Q: What is the target, and where does the binder sit?

A: It is LptA, a periplasmic lipopolysaccharide transport protein from Thermithiobacillus. The binder, a nanobody, sits against several strands and neighbouring loops. All structures and binding changes here are computed, not observed.

Q: The target sequence is: MHRSVVLLGILWLSGLSGPGFAAEKRAAAEPIEVSADSLQVDERAQRATYTGNVVVHRGDLTINADRVLIQGSGKAVQRIVATGNPVRLRQADRRGDGQQLVYEPGQERITLSGNAHIRQESNELAGERITYLLREQRTEVTGKSGQRVKSIFYSSGDAALPGQGGQAGSSR

The starting nanobody is: DVQLQESGGGLVQAGGSLRLSCAASGSLSSMFGVGWWRQAPGKEREFVARIYGTGGTDLADSVKGRFTISIDSAENTLALQMNRLKPEDTAVYYCFADDWDDYWGQGTQVTVSS

How are residues numbered?

A: Sequentially along each chain, without an antibody numbering scheme. Every mutation is in the binder, and each trial is compared with the parent sequence, the best design so far.

Q: True or false: D98E, in CDR3, would boost predicted affinity.

A: False; predicted affinity drops sharply. Binder D98 forms a salt bridge with target R88, close to the like charge of target D97. Glutamate keeps the charge but is longer, and may not fit. The variant has no reliable pose, so its contacts are unknown.

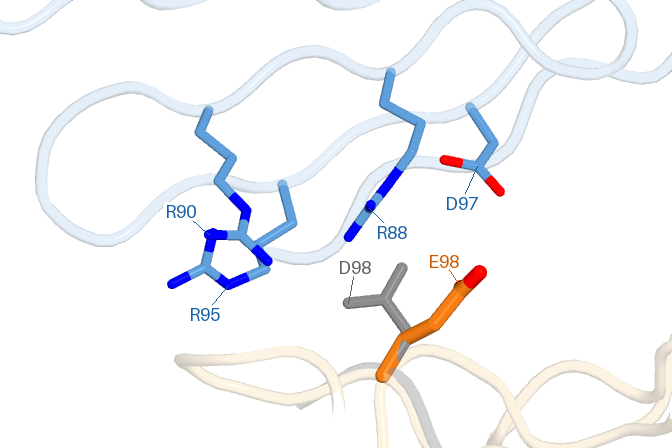
D98E overlaid on the parent's pose near target R88 and D97, with the old side chain gray, the new orange and target residues blue. Here and below, any dashes link polar atoms that lie close in one sampled model; the text goes by what most predictions agree on, which may be fewer bonds.

Q: Does the G56D/D58R variant, in CDR2, lose affinity?

A: No, it gains predicted affinity and becomes the parent sequence. Both original residues only graze the target. In a shifted pose, D56 hydrogen-bonds to target H117 and pairs with target K150. R58 lies against target N85, P86 and G98, hydrogen-bonding to N85 and the N115 backbone. Either mutation or both could be responsible.

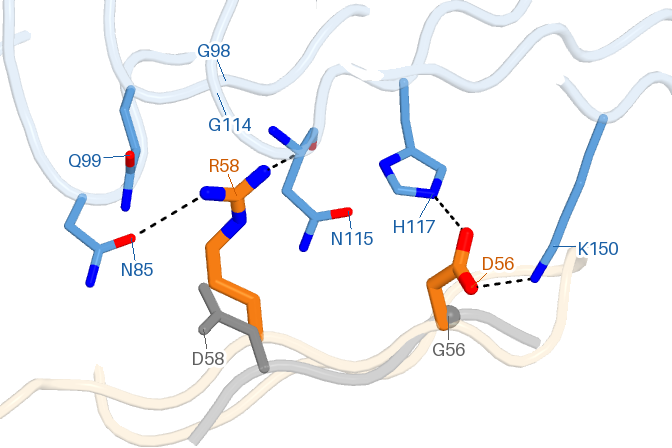
G56D/D58R with target N85, N115, H117 and K150.

Q: After D101R, in CDR3, does binding go down?

A: No, predicted binding goes up, and D101R is carried forward. Both side chains merely brush target R95, and binder D99 loses its salt bridge to target R119, so the contacts do not explain the gain.

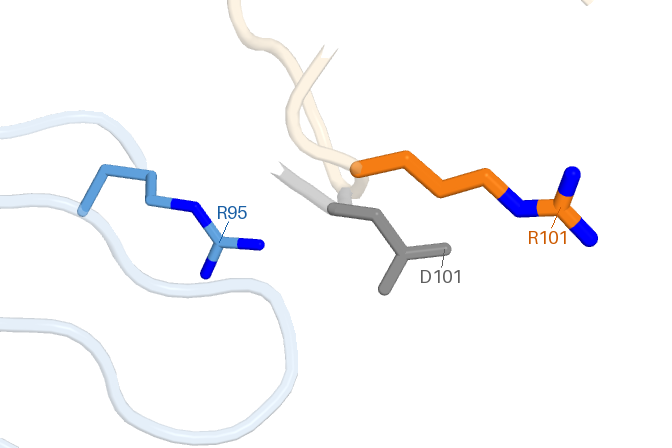
D101R with target R95.

Q: Does D99T make this a weaker binder?

A: Yes, it is predicted to be weaker. The CDR3 backbone at D99 hydrogen-bonds to target R95. With threonine the pose shifts and that bond disappears, so aspartate may help position the loop.

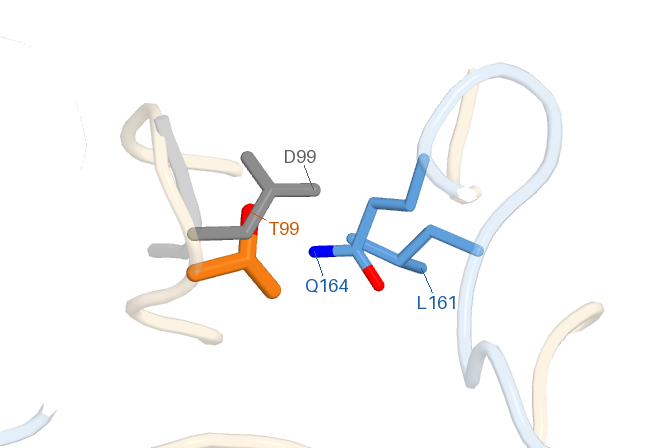
D99T with target L161 and Q164.

Q: Does D102N weaken the interaction?

A: Yes, the modelled interaction weakens. D102, in CDR3, forms a salt bridge with target R90, whereas asparagine hardly reaches it. The two have similar shapes, which suggests that the charge matters.

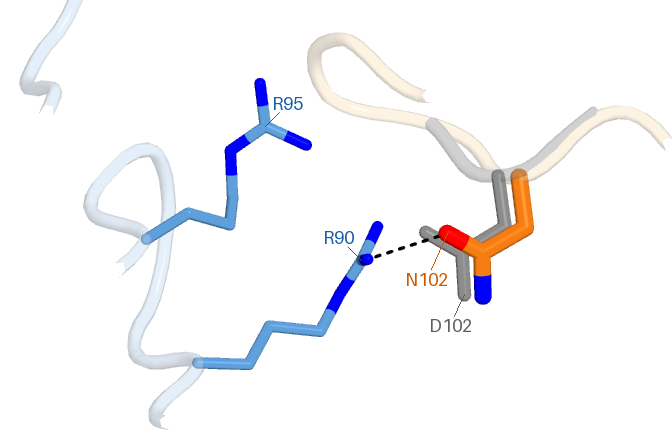
D102N with target R90 and R95.

Q: True or false: S29G would boost affinity.

A: False; predicted affinity stays about level, and the parent keeps serine. Neither residue makes lasting contact with the target from this CDR1 position.

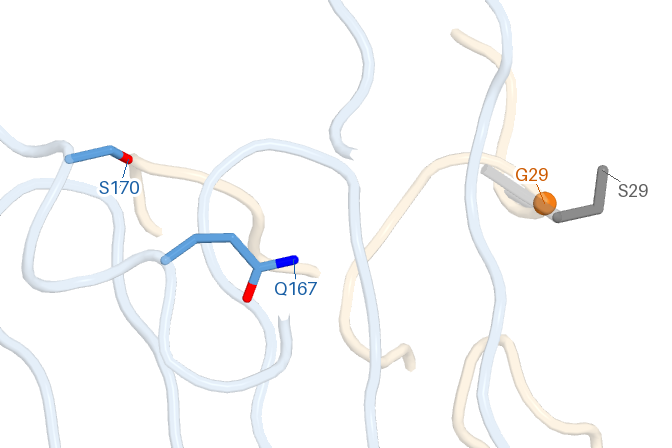
S29G with target Q167 and S170.

Q: Does the D56S variant lose affinity?

A: Yes, much predicted affinity is lost. Serine is too short and uncharged to replace aspartate's hydrogen bond to target H117 and salt bridge to K150. Binder R58 also loses its hold on target N85 and G98, so D56 may steady this stretch of CDR2.

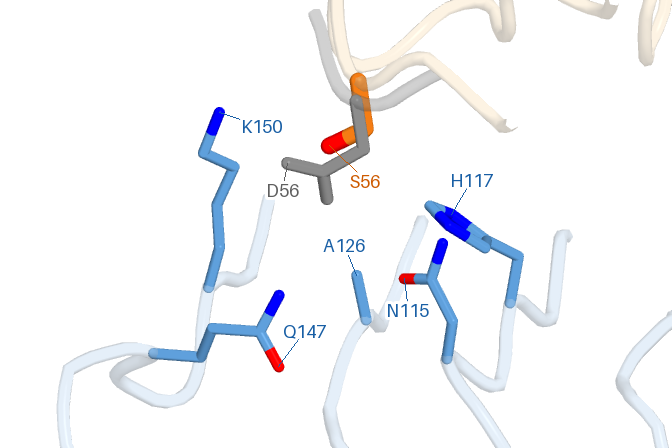
D56S with target H117 and K150.

Q: After R58L, does binding go down?

A: Yes, predicted binding falls. Leucine still rests against target N85 and P86, but cannot make arginine's hydrogen bonds to N85 and the backbone of G114 and N115. Nonpolar contact alone seems insufficient.

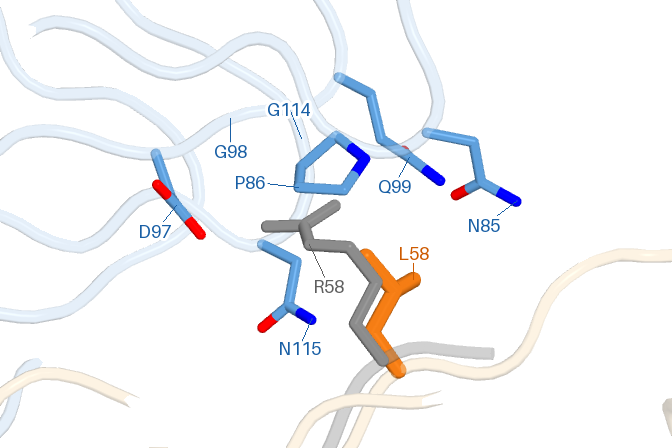
R58L with target N85, P86, G114 and N115.

Q: Does R58A make this a weaker binder?

A: Yes, weaker in the prediction. Alanine gives up arginine's packing as well as its hydrogen bonds, leaving only a glancing contact with target N115.

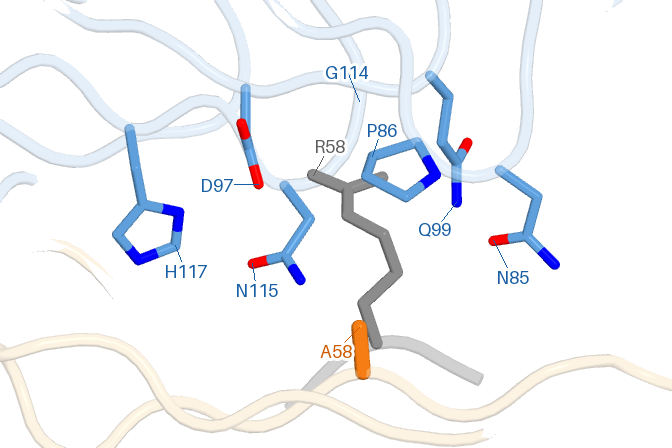
R58A with target N85, P86 and N115.

Q: Does Y52S weaken the interaction?

A: Yes, the predicted interaction weakens greatly. Y52, in CDR2, lies against target D97 and H117 and hydrogen-bonds to D97. Serine keeps a hydroxyl but probably cannot span the gap without the ring, though its pose is too uncertain to tell.

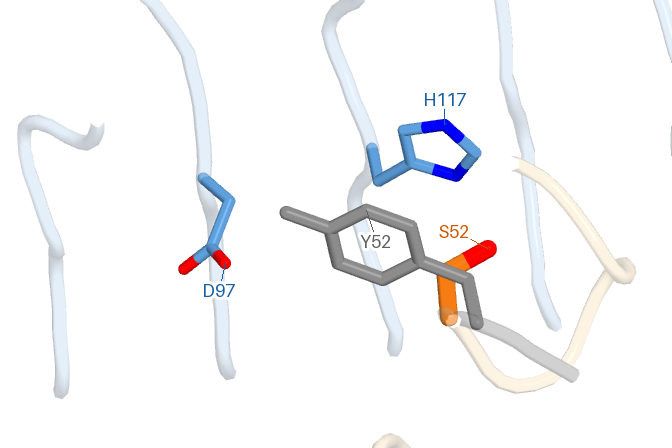
Y52S overlaid on the parent's pose near target D97 and H117.

Q: True or false: F96E would boost affinity.

A: True, predicted affinity rises, and F96E joins the parent sequence. The phenylalanine, at the start of CDR3, only skims target R88, and glutamate makes no stable contact. However, binder D98 gains a salt bridge with target R95, and binder D99 regains one with target R119. The benefit may be indirect, through loop position or extra negative charge near these arginines.

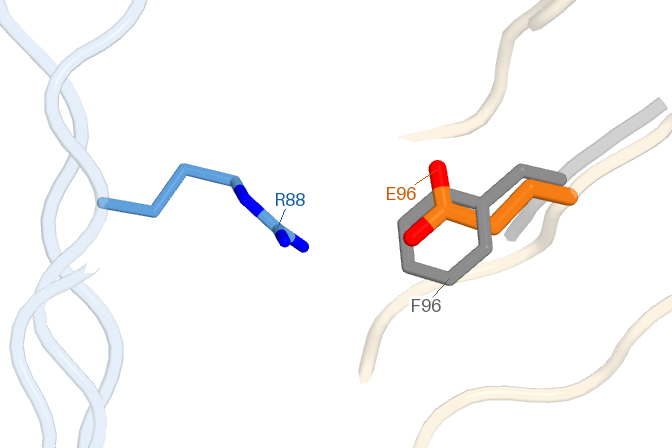
F96E with target R88.

Q: Does the R58Y/E96L variant lose affinity?

A: Yes, the predicted loss is large. Tyrosine hydrogen-bonds to target N85 and Q99 and keeps contact with P86, but lacks arginine's bonds to the G114 and N115 backbone. Leucine removes a negative charge and, like glutamate, makes no lasting contact. Their separate effects are unknown.

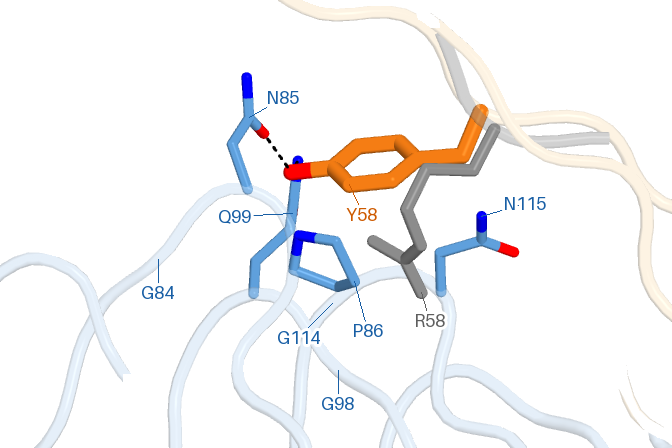
R58Y with target N85, P86, Q99 and N115.

Q: After T54I/D102S, does binding go down?

A: Yes, it is predicted to decline. In CDR2, isoleucine trades threonine's hydrogen bond to target H117 for packing against target E124, A126, K150 and I152, plus a backbone bond to E124. Serine replaces salt bridges to target R88 and R90 with a hydrogen bond to R90. That lost charge could suffice, as D102N suggests, leaving isoleucine's effect unclear.

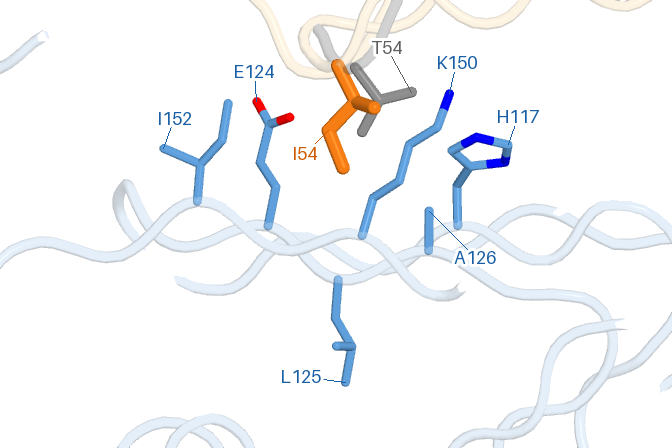
T54I with target H117, E124, A126, K150 and I152.

Q: Does Y52H make this a weaker binder?

A: Yes, far weaker in the prediction. Histidine keeps a ring against target D97 and H117 but loses the hydrogen bond to D97. Together with Y52S, this suggests that the position needs a hydroxyl held at tyrosine's reach.

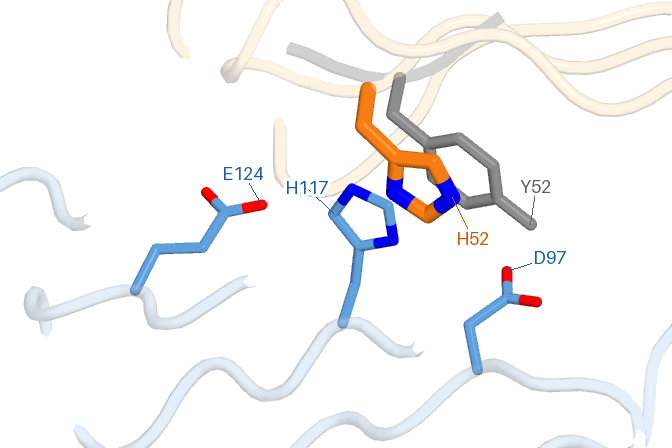
Y52H with target D97 and H117.

Q: Does D98Y weaken the interaction?

A: Yes, the modelled interaction weakens sharply. Tyrosine lies against target R88, R90 and R95 and hydrogen-bonds to the L89 backbone, but forfeits aspartate's salt bridge with R95. Since glutamate also fares badly, both short length and negative charge seem to matter.

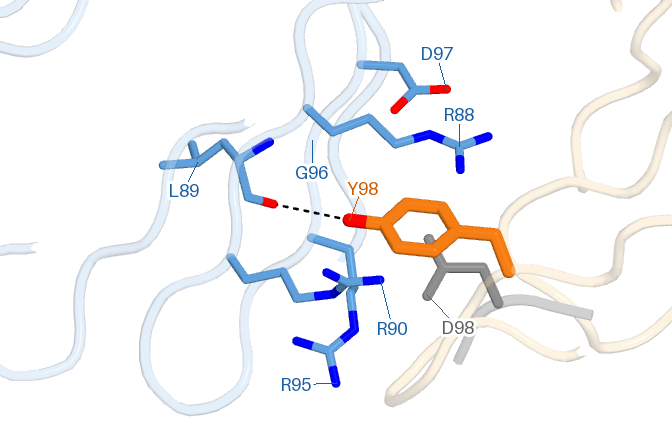
D98Y with target R88, L89, R90 and R95.

Q: True or false: R50Q/D56H would boost affinity.

A: False; predicted affinity goes down. In CDR2, glutamine removes a like charge beside target R88 but also the salt bridge to target D97. Histidine still touches target H117 and K150, without aspartate's hydrogen bond or salt bridge. Either lost charge pair could contribute.

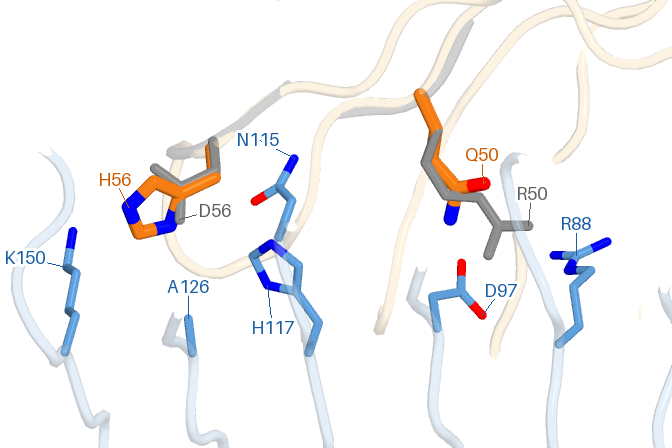
R50Q/D56H with target R88, D97, H117 and K150.

Q: Does the R58S variant lose affinity?

A: Yes, predicted affinity is lost. Serine keeps a hydrogen bond to target N85, but neither arginine's packing nor its reach to the G114 and N115 backbone. All the replacements for R58 lack those backbone bonds, which points to their importance.

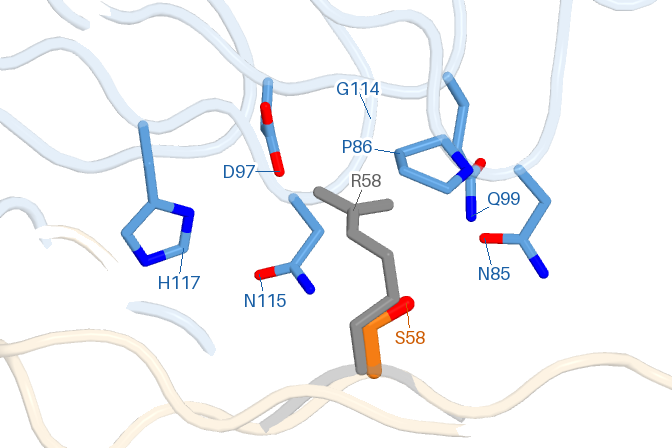
R58S with target N85, P86, G114 and N115.

Q: Which design is best overall?

A: The one carrying G56D/D58R/F96E/D101R. It is predicted to bind far better than the starting nanobody, with a confidently modelled interface.

Its sequence is: DVQLQESGGGLVQAGGSLRLSCAASGSLSSMFGVGWWRQAPGKEREFVARIYGTGDTRLADSVKGRFTISIDSAENTLALQMNRLKPEDTAVYYCEADDWRDYWGQGTQVTVSS

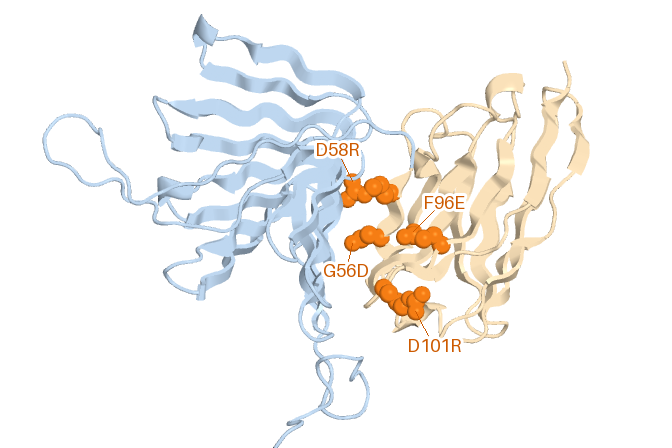
The final complex, with the target pale blue, the binder pale orange and side chains that differ from the start as orange spheres.

Q: What does this target want from a binder?

A: In CDR2, the predictions favor tyrosine at 52 for target D97 and H117, aspartate at 56 for target H117 and K150, and arginine at 58 to stretch from target N85 and P86 to the G114 and N115 backbone.

In CDR3, they favor aspartates at 98, 99 and 102, facing target R88, R90, R95 and R119. They also prefer glutamate at 96 and arginine at 101, though neither makes a firm contact. Binder F32, in CDR1, covers target R95 to D97 and H117 to R119, but no trial tests it.

The predictions argue against removing those acidic charges, lengthening binder D98, shortening binder Y52 or R58, or giving up a salt bridge or hydrogen bond merely for more packing.